Researcher: The target is a bacterial restriction endonuclease type IV Mrr domain-containing protein: MGKFAEYQLATDFRSRKRFPLSVYFNGLPDTDIANTPLNIIEVKQRVKFQRQDGKEMEIDVMALSDDNRVVLVEVKKRNERVGITVVKDFLEKCNTYATMFADKKIMPAFLSTGGFTEEALLFCEDKEIGTAEKIEYFV

The starting nanobody, numbered sequentially, is: QVQLQESGGGLVQAGGSLRLSCAASGSISSLMWWTWYRQAPGKQREWVATMWPDGKIQYASSVEGRFTLSRDNAKNTVYLQMNSLKPEDTAVYYCNLRDNTEGYWGQGTQVTVSS

A model of the two together, with the target as the first chain:
Amino acid sequence: MGKFAEYQLATDFRSRKRFPLSVYFNGLPDTDIANTPLNIIEVKQRVKFQRQDGKEMEIDVMALSDDNRVVLVEVKKRNERVGITVVKDFLEKCNTYATMFADKKIMPAFLSTGGFTEEALLFCEDKEIGTAEKIEYFV
Amino acid sequence: QVQLQESGGGLVQAGGSLRLSCAASGSISSLMWWTWYRQAPGKQREWVATMWPDGKIQYASSVEGRFTLSRDNAKNTVYLQMNSLKPEDTAVYYCNLRDNTEGYWGQGTQVTVSS
């Protein structure tokens, strides 16, 4: 269970009818965008983009809804807790994506099987990043 | 909820300067960032510069060293100082203010650089 968390999440996104993102992630803001059930029409994994500085960035899971919402997910599969630096780097990727695709509504989410430091969780809550440590309770 | 007003565009000869302004009305959250885009006729919209929420600024390589993005927090206004203007800088310049989920656009201001 959870050995291929990225694959499981992507598979669930592909097969699930209309669901709120809170099925998978905690700490989402109480907004219409976050609370409205998603109807996912496309899921991509390990998607690469070229930034303006010529460097490449990669999004682990990207799920496109039929209403211009895009769920961007970072997946870490290690025992170690994810710290604030890693979450900040993820947020920078999400913000860069939003600037490249100005018409999209971005829903950032972070799945870490090793969990998060307290500092990282507070940062995620403050920056409206959904968090999860496992996906076995997603229905 | 947020409205943006651009100003400062116009006609200028190559080598000249212009300063664009983008003033925001309404509530601006600490999550939001400012971006200038431009669009020439028949071309796709092009990213010009972004000021991130932490104040870090990035420029497109085509304008770096010539354009400077700055901010007046008391006026909720950003400025794009454009120096050493070239005919290829001719475009409608758009201000955008957004976070991950919500974005606001100005109406655009025309910049025309004659040779």

Modeller: The structures and binding effects, however plausible, are computed rather than measured.

Researcher: Does N100→E + E102→M, in the binder's CDR3, strengthen its hold on the target?

Modeller: No, predicted binding is far weaker. N100 lies against target I106, their backbones hydrogen-bonded, while E102 grazes target I33. The mutant has no reliable pose, and neither replacement can be singled out.

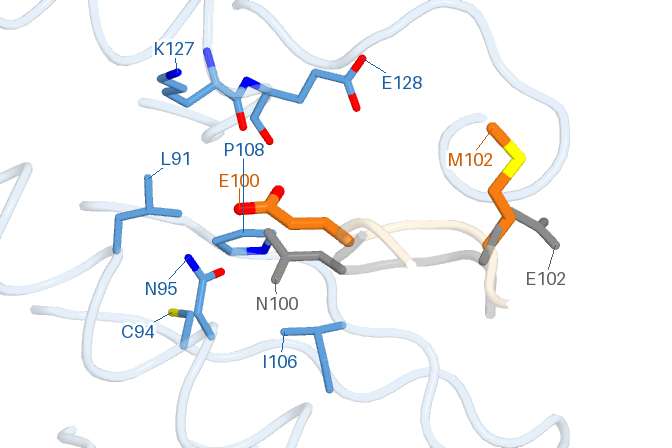
N100→E + E102→M overlaid on the earlier pose near target I106 and P108, with old side chains gray, new ones orange and target residues blue. Each close-up shows one of several predicted models, with close polar atoms joined by dashes; the text follows the consensus of the predictions, so the two can differ.

Researcher: Predict the outcome of Q58→D + N100→F on complex formation.

Modeller: It is predicted to be strongly disfavoured. Q58 in CDR2 only brushes target R51, and N100 pairs with target I106. With no credible placement for the mutant, either replacement could be responsible.

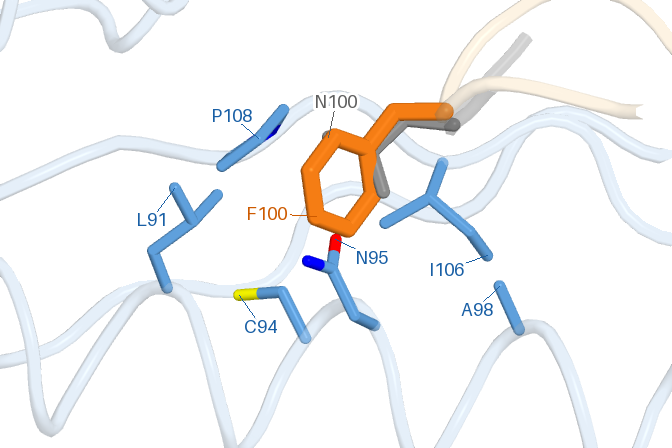
N100→F overlaid on the earlier pose near target L91, C94 and I106.

Researcher: What's the binding verdict on W33→T + R98→V?

Modeller: Unfavourable: far weaker predicted binding, with no dependable pose. W33 in CDR1 covers target N95 and A98 and hydrogen-bonds to T99. R98 in CDR3 bonds to the backbone of target A98, A102 and K104. Short side chains probably cannot span these gaps.

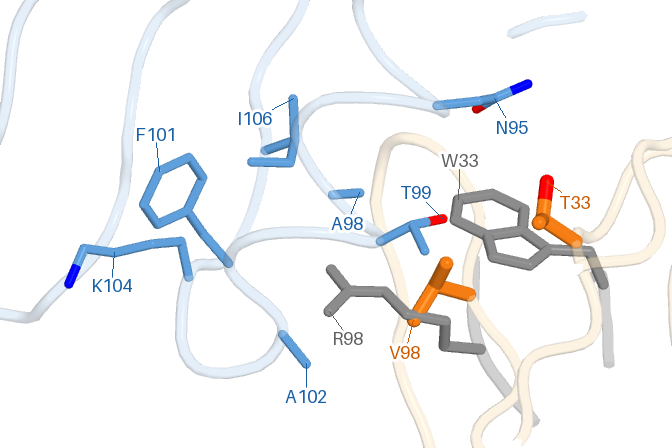
W33→T + R98→V near target N95, A98, T99 and K104.

Researcher: Does W33→A + N100→Y strengthen binding?

Modeller: No, it is predicted to weaken. Y100 nestles among target L91, C94, N95, I106 and P108 and bonds to the K127 backbone, but A33 merely skims target T99. The pose shifts: CDR2 gains contacts, while binder L31 and T101 leave target E128 and I33.

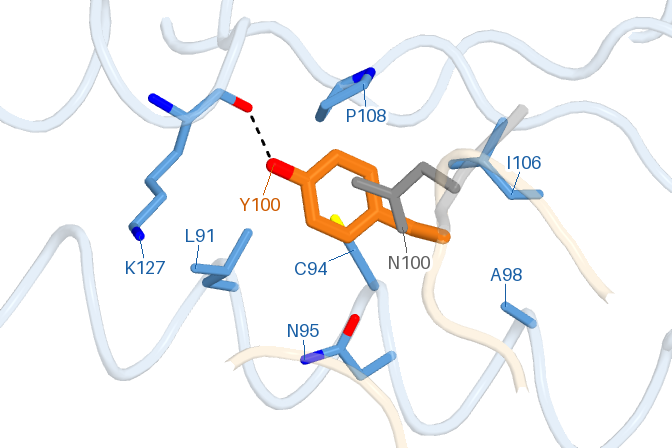
N100→Y among target L91, C94, I106 and K127.

Researcher: What does R98→F do to complex formation?

Modeller: The prediction strongly disfavours it, leaving the pose uncertain. Phenylalanine cannot donate arginine's hydrogen bonds to the target backbone, which suggests that those bonds anchor CDR3.

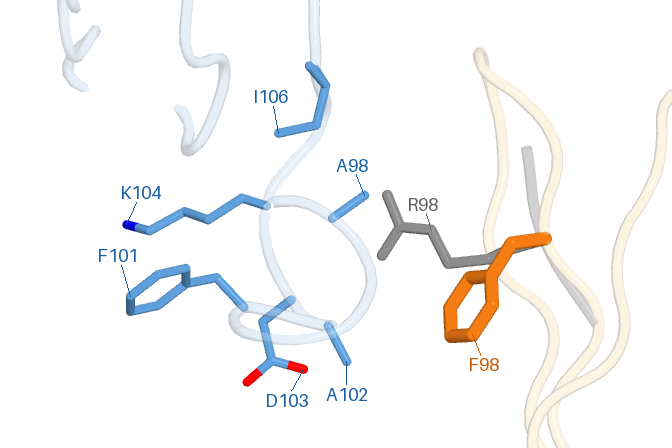
R98→F overlaid on the earlier pose near target A98, A102 and K104.

Researcher: What's the verdict on W33→L + N100→Y?

Modeller: Unfavourable: much weaker modelled binding, with no settled pose. Leucine lacks tryptophan's broad face and its hydrogen bond to target T99. Yet the smaller alanine keeps a pose alongside the same Y100, so size alone doesn't explain this.

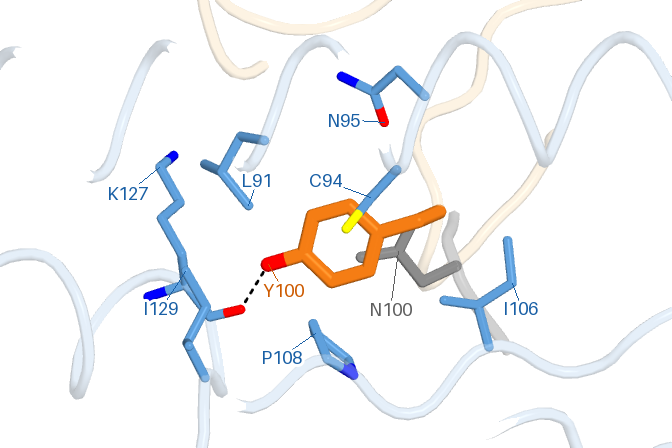
N100→Y near target L91, C94, I106 and P108.

Researcher: Does W33→F + Q58→N tighten the hold?

Modeller: No, the predicted hold loosens. F33 still meets target N95 but loses A98 and the T99 bond, and N58 drifts off target R51. Binder N100 picks up target P108, apparently too little to compensate.

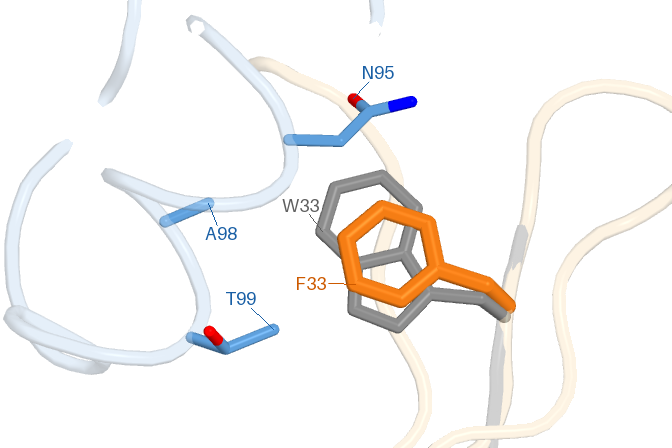
W33→F beside target N95, A98 and T99.

Researcher: Predict how L31→Q + T35→L, both in CDR1, affects the complex.

Modeller: Its formation is predicted to be heavily disfavoured, and no clear pose emerges. L31 rests against target K127 and E128, and T35 lightly touches target T99. Lost hydrophobic contact or crowding could each contribute.

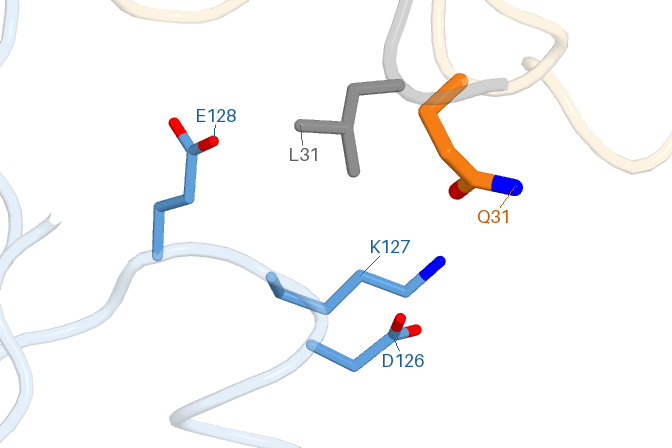
L31→Q overlaid on the earlier pose near target K127 and E128.

Researcher: What's the verdict on T35→K + N100→L?

Modeller: Unfavourable: far weaker computed binding, without a trustworthy pose. Lysine may bury a charge near target T99, though leucine beside target I106 could also be the cause.

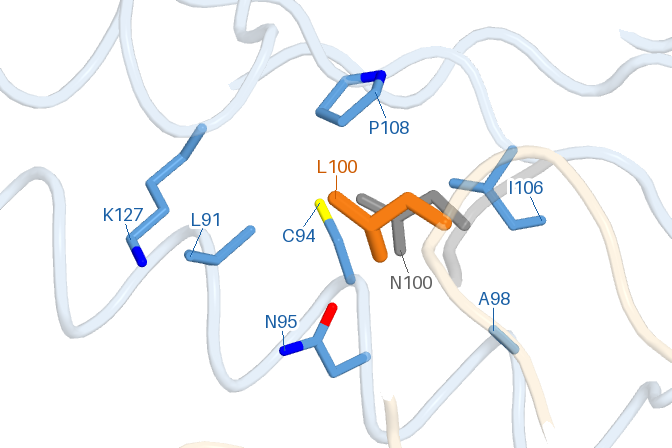
N100→L overlaid on the earlier pose near target C94, I106 and P108.

Researcher: Does K56→E, in CDR2, strengthen binding?

Modeller: No, predicted binding falls sharply and the pose becomes unreliable. K56 forms a salt bridge with target E92, so reversing its charge probably turns attraction into repulsion.

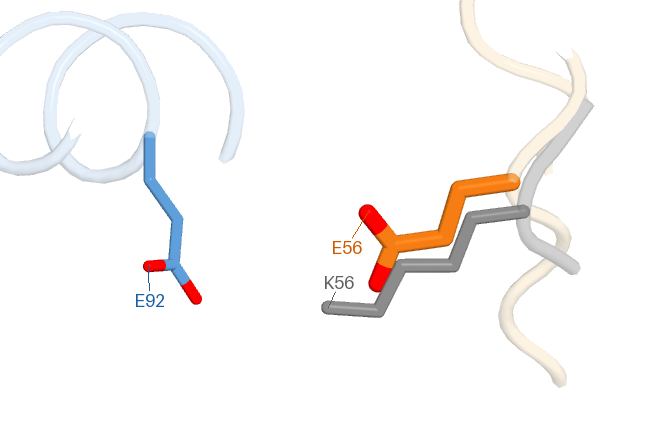
K56→E beside target E92.

Researcher: Predict the effect of W33→Y on complex formation.

Modeller: It is predicted to be strongly disfavoured, with no convincing placement. Tyrosine is aromatic and can donate a hydrogen bond, but its shape evidently doesn't reproduce tryptophan's fit against target N95, A98 and T99.

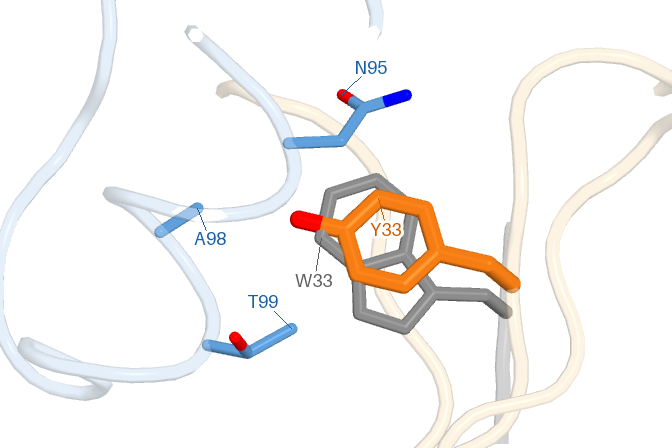
W33→Y near target N95, A98 and T99.

Researcher: What's the verdict on T50→F, in CDR2?

Modeller: Unfavourable: much weaker predicted binding and an unresolved pose. T50 just reaches target T99, and there may be no room for a ring.

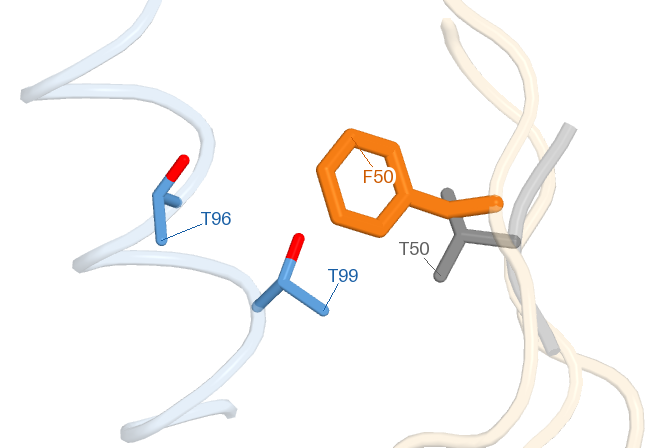
T50→F near target T96 and T99.

Researcher: Does N100→K strengthen the hold?

Modeller: No, predicted binding stays roughly where it was. K100 keeps the backbone pairing with target I106 and adds contact with P108, a bond to the K127 backbone and a salt bridge with E128. Binder L31 loses target E128, perhaps offsetting these gains. The starting sequence remains the working design.

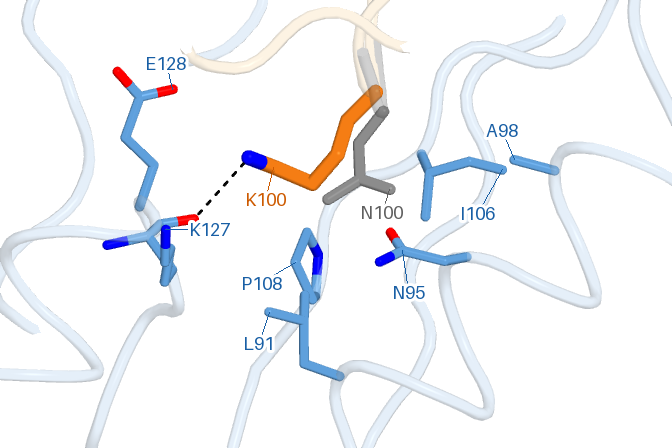
N100→K near target I106, K127 and E128.

Researcher: Predict the outcome of N100→F alone.

Modeller: Complex formation is predicted to be favoured, and this becomes the working design. F100 preserves the backbone bond to target I106, and its ring settles among L91, C94, I106 and P108, apparently filling a hydrophobic pocket. Framework W105 also gains a hydrogen bond to target D103. This implicates Q58→D in the earlier pair's decline.

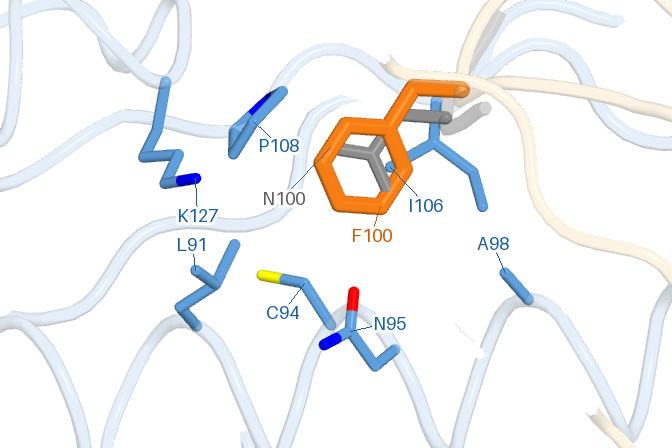
N100→F among target L91, C94, I106 and P108.

Researcher: What's the verdict on T50→V + D99→S?

Modeller: Favourable: stronger predicted binding, so both join the working design. V50 gives up threonine's faint touch on target T99, and CDR3 position 99 has no lasting target contact before or after. Binder R98 gains a bond to the target F101 backbone, hinting at an indirect loop adjustment, but the contacts don't show which replacement helps.

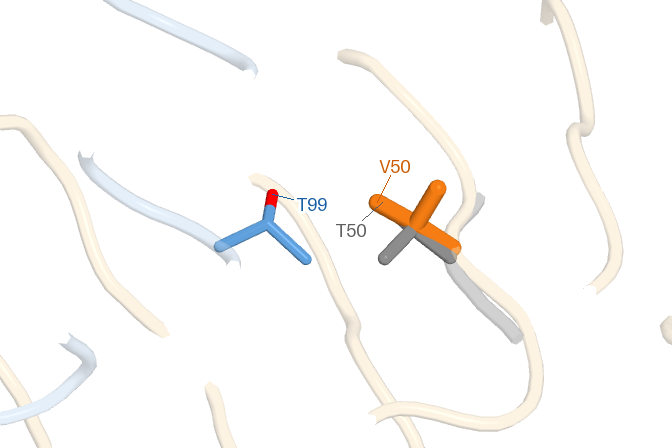
T50→V near target T99.

Researcher: Does Y59→S + F100→M strengthen binding?

Modeller: No, modelled binding weakens. M100 retains target C94, N95 and I106 but loses L91, A98 and P108, perhaps filling the pocket less fully. S59 in CDR2 drops tyrosine's light contact with target Q52, and binder R98 loses its bond to target F101. Either replacement may contribute.

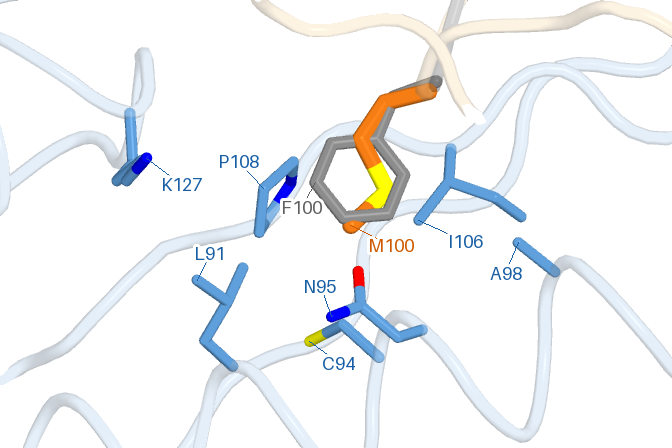
F100→M near target L91, C94, I106 and P108.

Researcher: Predict the outcome of V50→T + Q58→E.

Modeller: Complex formation is predicted to be favoured, and both enter the working design. Where Q58 has no persistent contact, E58 forms salt bridges with target R51 and K55, despite like-charged E92 nearby. The restored T50 brushes target T99 again, and binder F100 loses target A98. The bridges plausibly help, with glutamate perhaps reaching where aspartate cannot, though neither replacement is isolated.

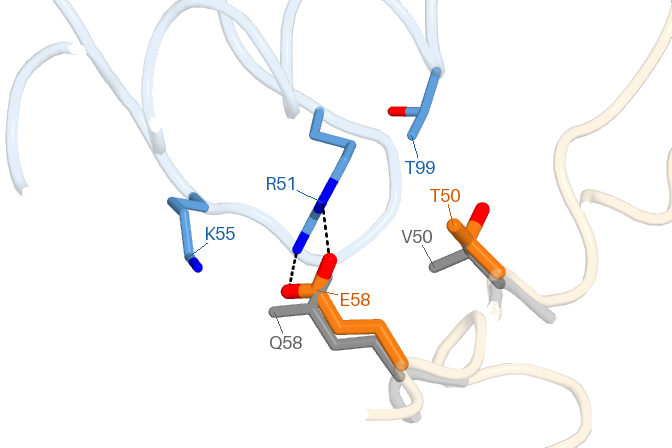
V50→T + Q58→E near target R51, K55 and T99.

Researcher: What's the verdict on T101→M, in CDR3?

Modeller: Unfavourable: far weaker predicted binding, with no secure pose. T101 sits against target I33, where a longer side chain may crowd the loop. The working design stands.

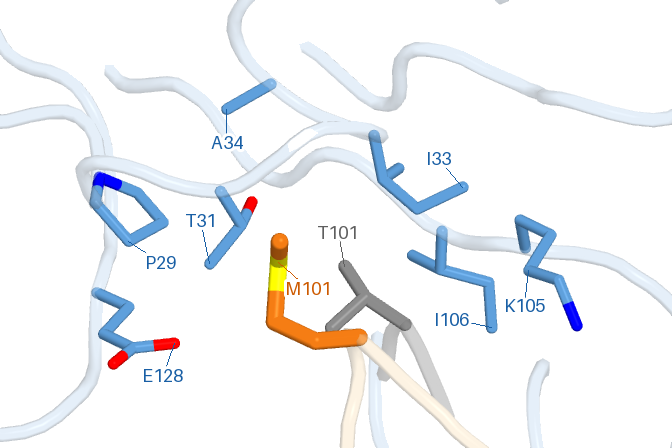
T101→M overlaid on the earlier pose near target I33 and I106.

Researcher: Which design is best overall?

Modeller: The one carrying Q58→E + D99→S + N100→F, which has a confidently modelled interface and is predicted to bind far better than the start: QVQLQESGGGLVQAGGSLRLSCAASGSISSLMWWTWYRQAPGKQREWVATMWPDGKIEYASSVEGRFTLSRDNAKNTVYLQMNSLKPEDTAVYYCNLRSFTEGYWGQGTQVTVSS

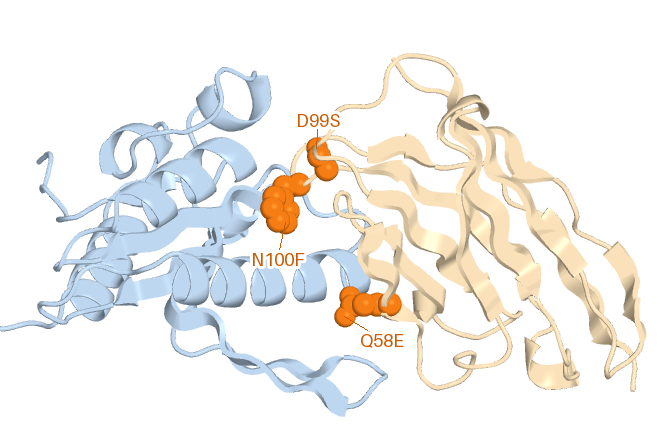
The final complex, with the target pale blue, the binder pale orange and changed side chains as orange spheres.

Researcher: What does this target want from a binder?

Modeller: The predictions favour phenylalanine at binder position 100, filling the pocket of target L91, C94, I106 and P108 while its backbone pairs with I106. They also favour tryptophan at 33 against target A98, and arginine at 98 bonding to the backbone of target F101, A102 and K104.

With less certainty, they favour glutamate at 58 facing target R51 and K55, serine at 99, and leucine at 31 beside target K127 and E128. They argue against other side chains at 33, aspartate at 58, bulk at 50 and 101, and a negative charge at 56, where the starting lysine meets target E92.